Side-chain replacements in a minibinder against a Photobacterium SMI1/KNR4 family protein

Target sequence: MSDINWILSRGCCDLSSIQRIEEKYNIQFPKEYVDTVLEFNGGRPNRKLFDIKNRVECVFEALLNWDESRKQNMFDWMKIIESNTIIAFGQDPFGNAICFDFSGEKENPEVVFWNHELNNFEFIANNYSNFINELY

Starting binder sequence: MSEENGRRQIVLGVKAILADALEDGKISKERFERLVKKVEELAKIGIEMSPKTKENLKKNLEYMFPNDPEAVNEILSIFPLEQ

Structure prediction before any mutation:
């Protein structure tokens, strides 16, 4: 379990809602992520910064919410990204997203950054646990 | 956005949405120290945002400040519009 402190969680998250998406896309979200959203749905991490190859100090503002009635929810972002294999799980303040990329492996996704202005993806980390552990 | 690393990634995510709206008291502590000294002095001259990025920031701020449109507008006014 990471030692990130998650604040301002809101809304309900049922395991069944997560499993329904897993079945729909034939994927498996990382266990650490699932455990986190079940307890801290829509939570905001106390360490927010991460780097990617050509940019430093990118911001992970908040987990997306599994409650469809909330703004900043997983389902609205699935419509925005429009991908069969890339699913946003976090956002920054500016309309960009942090995503799981299941195009390689359905059970152990990489973490990638979606740039809303360029509509492109950049590698962040090999897996969710590494991403969380690199936040500073 | 590479120049001066996206102006320190738009000053650290508008100082991480003003430190999660001053840890969910929805601001004060002197309007979180005068909007973190107007986001570090207008991000040392002239962060311009595309209209799309500024609109996204606005929506994010409205989520954080659902009952305080003045706070939303004050924060947005720190950043000039793209000409």
């Amino acid at each position: 379990m990471s030692d990130i402190n998650w604040i301002l969680s809101r809304g309900c998250c049922d395991l069944s809602s997560i499993q329904r998406i897993e079945e729909k896309y034939n994927i498996q979200f990382p266990k650490e992520y699932v455990d986190t959203v079940l307890e801290f749905n829509g939570g905001r991490p106390n360490r927010k910064l991460f780097d990617i190859k050509n940019r430093v100090e990118c911001v992970f503002e908040a987990l997306l919410n599994w409650d469809e009635s909330r703004k900043q929810n997983m389902f609205d972002w699935m419509k925005i990204i429009e991908s069969n294999t890339i699913i946003a799980f976090g956002q920054d303040p500016f309309g960009n997203a942090i995503c799981f990329d299941f195009s390689g492996e359905k059970e152990n996704p990489e973490v990638v950054f979606w740039n809303h202005e360029l509509n492109n993806f950049e590698f962040i980390a090999n897996n969710y646990s590494n991403f969380i552990n690199e936040l500073y | 956005m590479s120049e001066e690393n996206g102006r320190r990634q738009i000053v650290l995510g508008v100082k991480a949405i003003l430190a999660d709206a001053l840890e969910d008291g929805k601001i004060s502590k002197e309007r979180f120290e005068r909007l973190v000294k107007k986001v570090e002095e207008l991000a040392k001259i002239g962060i311009e945002m595309s209209p799309k990025t500024k609109e996204n920031l606005k929506k994010n701020l409205e989520y954080m400040f659902p009952n305080d449109p003045e706070a939303v507008n004050e924060i947005l006014s720190i950043f000039p519009l793209e000409q």

The site on this SMI1/KNR4 protein consisted mostly of loops. Target P93 and F94 formed a hydrophobic patch near the polar H116 and E117, and the binder's helix lay across them. Binder loop residues reached target R55 to C58, as well as I7, L8, R44 and K48. All structures and outcomes here came from a prediction model, and no binding was measured experimentally. Every replacement was made in the binder and compared with the running best.

1. E55→A shortened a helix glutamate that had no consistent contact with the target. The replacement was predicted to be neutral and was not kept. Alanine made no contact either, and although binder N60 gained a hydrogen bond to target Q72, this brought no clear benefit.

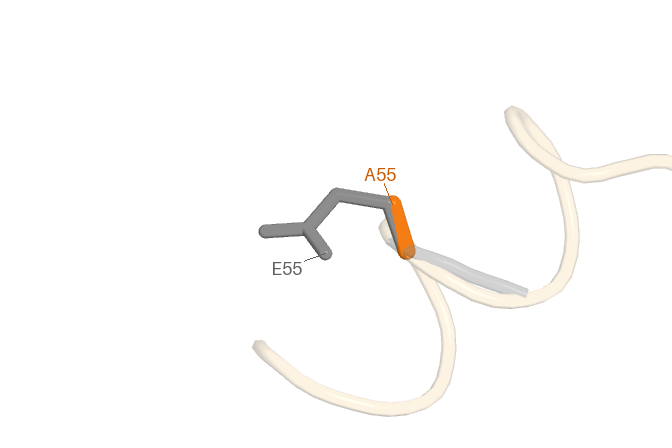
E55→A in the colours used for all close-ups, old side chain gray, new orange and target blue, with no target residue near enough to draw here. These views use one predicted model apiece and draw its polar contacts as dashes; only those that persist from model to model count as bonds in the text.

2. G13→Y/K52→L replaced a loop glycine that grazed target V59 and F94, and a helix lysine resting against target H116. The predicted effect was strongly negative, and the binder could no longer be placed reliably. Tyrosine may have been too bulky, or leucine a poor neighbour for histidine; the pair left this unresolved.

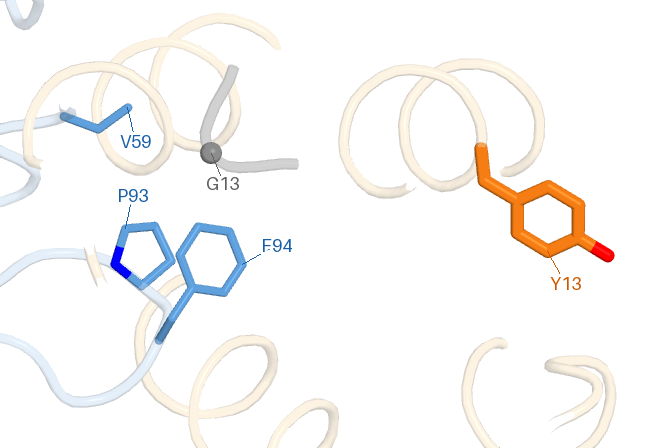
G13→Y overlaid on the earlier pose, with target V59, P93 and F94.

3. L57→V trimmed the helix leucine lying against target F94. This design scored far below the running best, with no dependable binding mode. Valine is shorter and less favourable in helices, so the position probably needed leucine's reach and shape as well as its hydrophobicity.

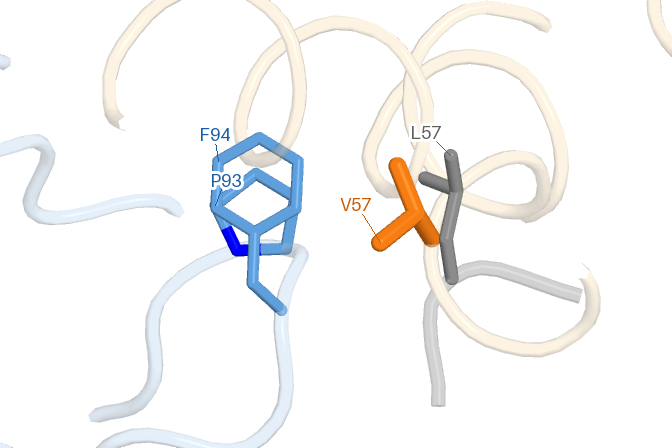
L57→V overlaid on the earlier pose, with target P93 and F94.

4. I10→V/K52→L shortened a loop isoleucine then lacking a regular target partner, and changed the lysine beside target H116. The modelled interface deteriorated severely, leaving the binder's position uncertain. Sharing K52→L with design 2 made that replacement the natural suspect, though it was never tested alone.

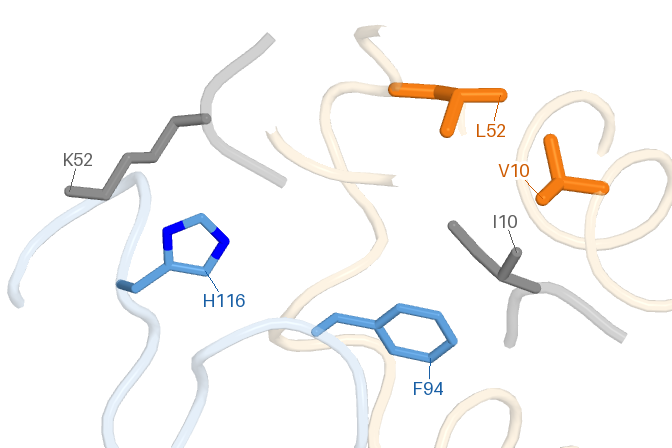
I10→V/K52→L overlaid on the earlier pose, with target F94 and H116.

5. D24→A removed a loop carboxylate that sat against target L8. The predicted effect was positive, and this design became the running best. Alanine kept the contact, and a methyl group plausibly suited leucine better than a charge that prefers water. Binder N60 also exchanged its hydrogen bond to target E61 for bonds to target Q72, Q91 and the P93 backbone.

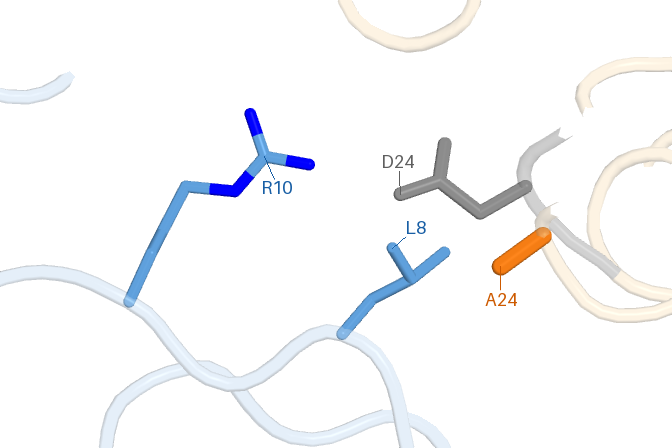
D24→A with target L8 and R10.

6. R8→F/K26→A replaced an arginine salt-bridged to target E57 and a lysine close to the like-charged target R10. The pair was predicted to be highly deleterious. Neither new residue engaged the target, and binder M1 and N5 lost their contacts with target R55 and V56. Losing the salt bridge may have outweighed any relief of repulsion, but the two effects were not separated.

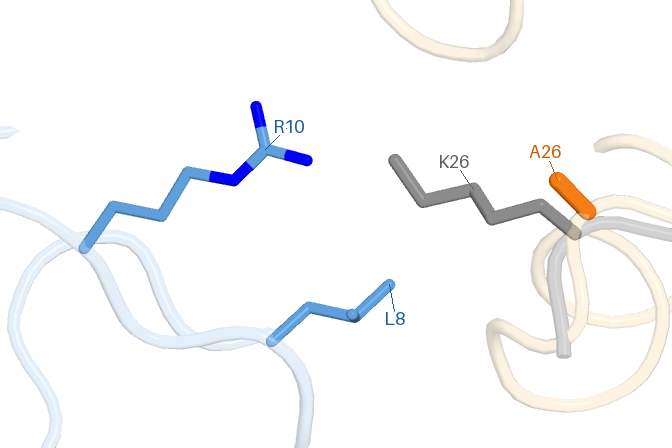
K26→A with target L8 and R10.

7. Q9→T shortened a loop glutamine that hydrogen-bonded to target R55 and the V56 backbone while lying along E57 and C58. The design scored far below the running best. Threonine still touched target E57 and C58 but bonded to the E57 backbone instead, and binder M1 and N5 lost their hold. The shorter, branched side chain probably fitted this stretch less well.

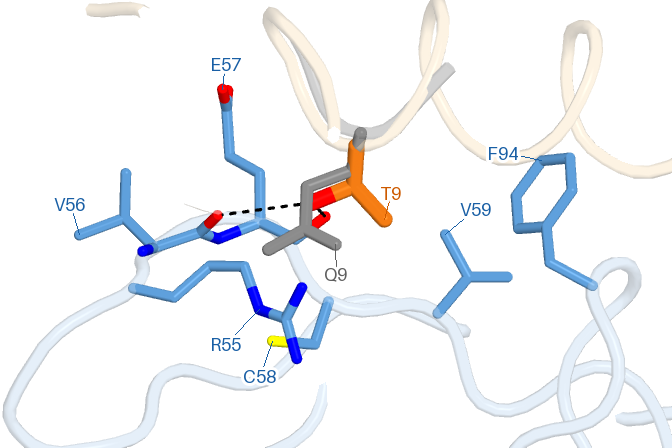
Q9→T with target R55 to V59 and F94.

8. L12→M/L57→G changed leucines that contacted target E57 and F94, respectively. The modelled interface deteriorated sharply. Methionine now met target F94, glycine only brushed P93 and F94, and binder M1 and N5 lost contacts. Uncovering the aromatic ring at position 57 was a likely cause, consistent with design 3, though methionine may have contributed.

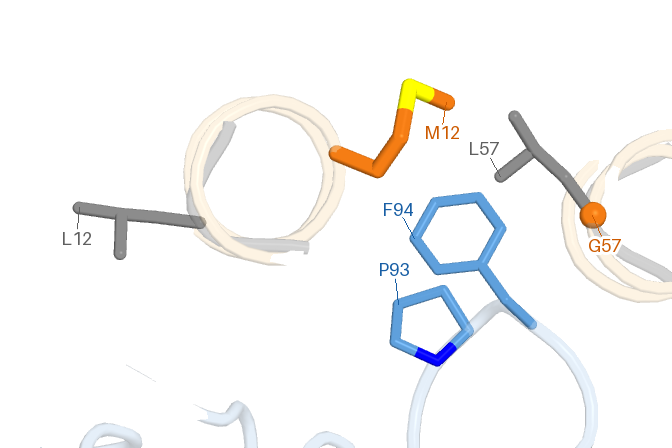
L12→M/L57→G with target P93 and F94, the old binder overlaid on the new pose.

9. E23→D/M64→Y replaced a glutamate at the fringe of target I7 and a methionine resting against target L8 and R44. The predicted effect was strongly negative. Aspartate skimmed target L8, while tyrosine kept methionine's contacts and hydrogen-bonded to target R44 and E61. Binder Y63 also gained hydrogen bonds, but left target K71. The contacts did not explain so large a drop, and extra bonds were evidently no guarantee of improvement.

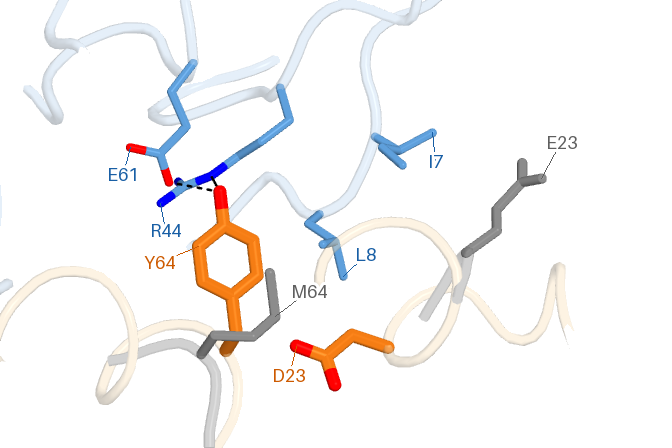
E23→D/M64→Y with target I7, L8, R44 and E61.

10. L57→K/Y63→N changed the leucine against target F94 and a helix tyrosine lying along target K71 and Q72. The design fell far below the running best, and the model found no convincing placement. A charge probably suited the hydrophobic patch poorly, although losing the tyrosine ring could also have mattered.

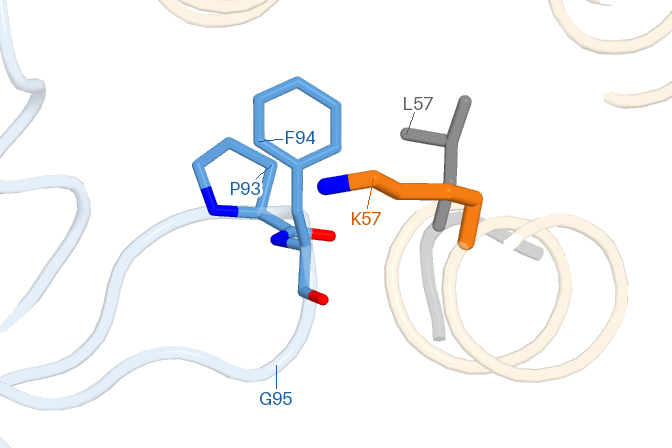
L57→K overlaid on the earlier pose, with target P93, F94 and G95.

11. Q9→Y put a ring in place of the glutamine bonded to target R55 and the V56 backbone. This was predicted to be deleterious. Tyrosine leaned against target R55 and F94 without making either hydrogen bond, and binder M1 and N5 again lost contacts. Bulk apparently could not substitute for a slender side chain ending in an amide.

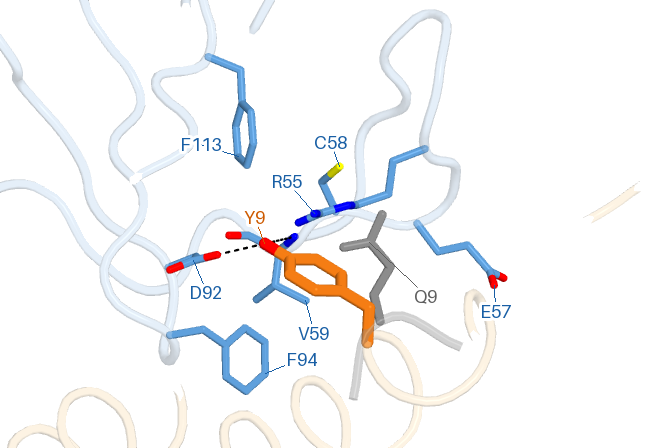
Q9→Y with neighbours including target R55, E57, C58 and F94.

12. N5→K/Y63→E replaced an asparagine hydrogen-bonded to the target V56 backbone and the tyrosine beside target K71 and Q72. The modelled interface deteriorated. Glutamate formed a salt bridge with target R10, but lysine found no lasting partner, and binder S50 lost its bond to target E117. The new charge pair seemingly did not repay these losses.

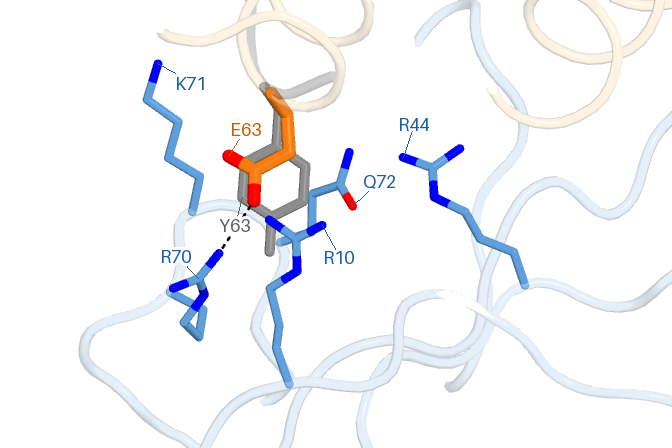
Y63→E with target R10, R44, R70, K71 and Q72.

13. A21→G/M49→L changed two loop residues, neither in regular contact with the target. The design scored above the running best and took its place, adding both replacements to D24→A. Neither new residue engaged the target, so contacts did not account for the gain. An effect on the binder's own conformation was possible, but neither replacement could be credited alone.

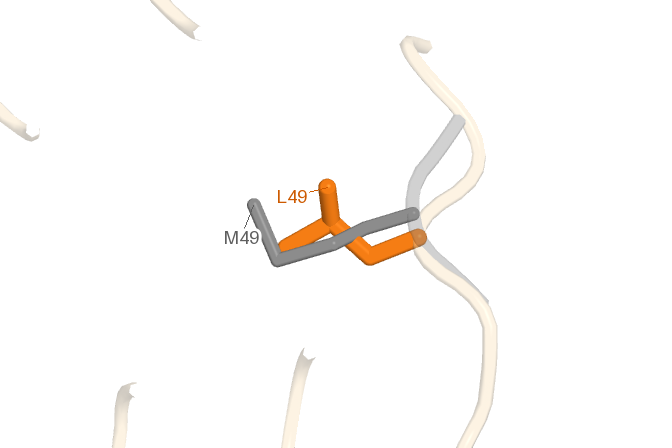
M49→L, with no target residue near enough to draw.

14. T53→H enlarged a helix threonine that touched target F94 and hydrogen-bonded to H116 and E117. The predicted effect was negative. Histidine contacted all three but bonded only to H116, while binder S50 lost its bond to target E117 and binder N60 no longer lay against target P93. A small hydroxyl side chain probably fitted this junction better than a ring.

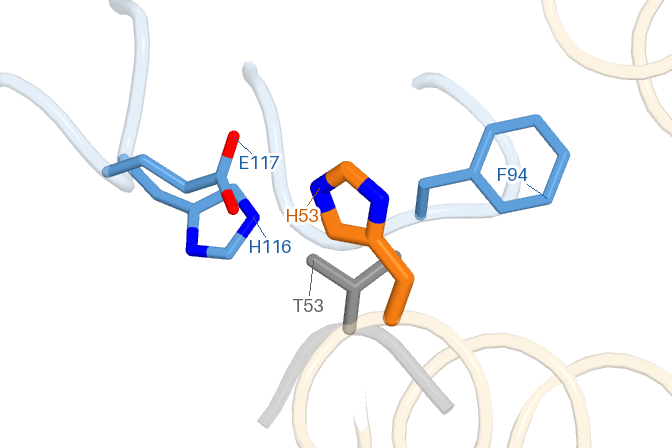
T53→H with target F94, H116 and E117.

15. Q9→T/K58→R changed the glutamine, now bonded to the target V56 backbone and touching E57 and C58, along with a helix lysine that had no stable target partner. The pair scored below the running best. Threonine bonded to the target V56 and E57 backbones but lost C58, and arginine made no lasting contact. Design 7 pointed to threonine as the likelier cause.

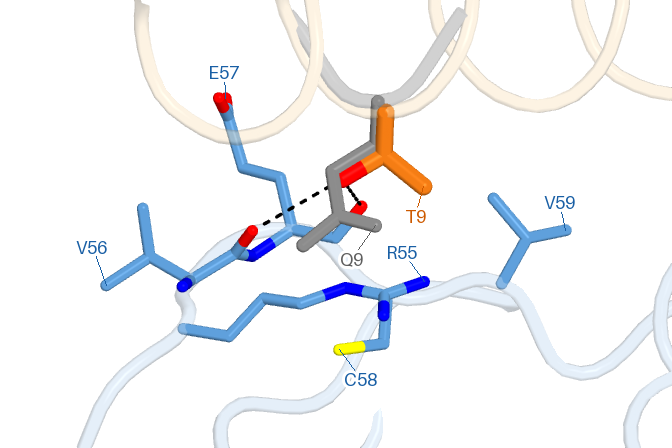
Q9→T with target R55 to V59.

16. Q9→T was then made alone, replacing the same glutamine along target V56 to C58. It was predicted to be deleterious, so K58→R was not needed for a decline. Threonine bonded to the target V56 and E57 backbones and kept its E57 and C58 contacts. The contacts therefore did not explain the preference for glutamine, whose length and flexibility may have mattered.

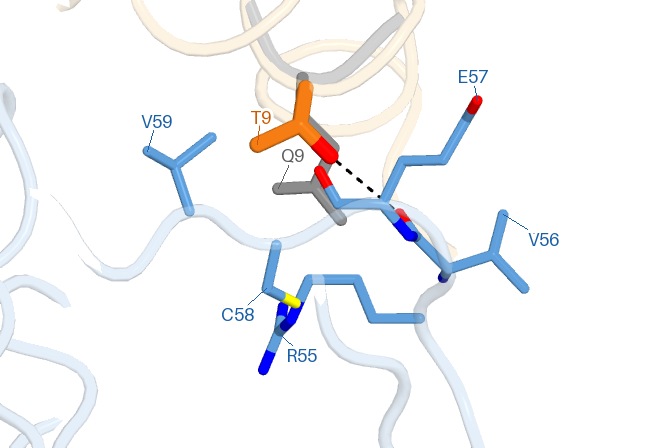
Q9→T alone, with target R55 to V59.

17. I17→K introduced a charge where a loop isoleucine nestled against target E61 and P93. The modelled interface deteriorated greatly. Lysine formed a salt bridge with target E61 but approached the positive R44, and binder N60 traded its bonds to target Q72, Q91 and P93 for one to E61. Repulsion and the loss of hydrophobic cover on the proline probably outweighed the salt bridge.

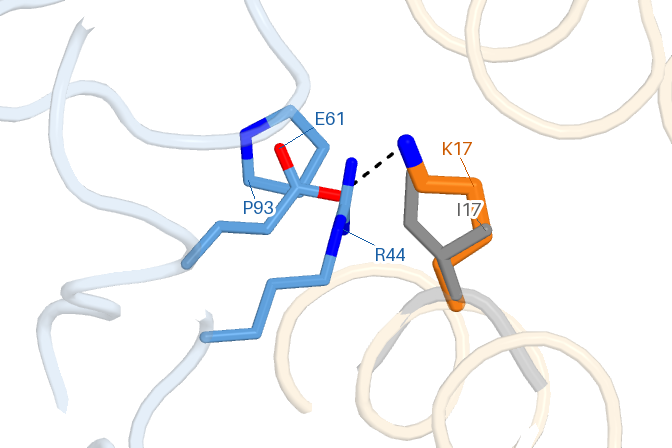
I17→K with target R44, E61 and P93.

18. R8→K/M64→E replaced the arginine paired with target E57 and the methionine against target L8 and R44. The predicted effect was negative. Lysine did not retain the salt bridge, while glutamate paired with target R44 but came near the like-charged E61. Either replacement could have been responsible; the adjacent opposite charges may have made this spot awkward for a charged residue.

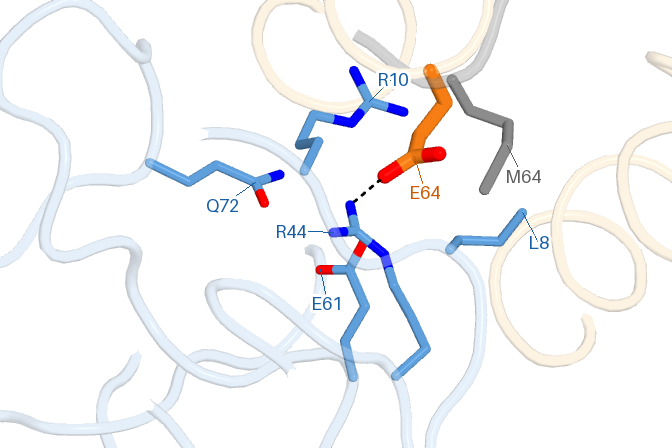
M64→E with target L8, R10, R44, E61 and Q72.

The overall best was design 13, carrying A21→G/D24→A/M49→L. It scored far above the starting binder and had a confidently predicted interface.

Final binder sequence: MSEENGRRQIVLGVKAILADGLEAGKISKERFERLVKKVEELAKIGIELSPKTKENLKKNLEYMFPNDPEAVNEILSIFPLEQ

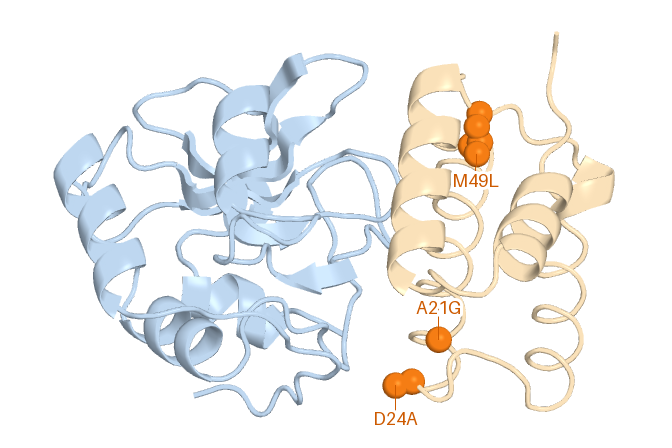
The final complex, with the target pale blue, the binder pale orange and side chains that differ from the start as orange spheres.

The predictions favored hydrophobic cover for target P93 and F94, supplied by binder L57 and I17 with help from I10 and V14. Around it they favored well-fitted polar side chains: binder T53 and S50 at target H116 and E117, N56 at the F94 backbone, N60 at Q72, Q91 and the P93 backbone, and Q9 and N5 at the V56 backbone. Beside target L8, alanine was preferred to aspartate at position 24. Binder R8, K52, Y63 and M64 looked worth keeping, though they were only changed in pairs, and the gain from G21 and L49 was likewise a joint one.

The predictions argued against shortening L57, putting a positive charge at position 17, enlarging T53, or exchanging Q9 for a short branched or aromatic residue. New salt bridges and hydrogen bonds did not rescue designs that gave up existing, well-matched contacts.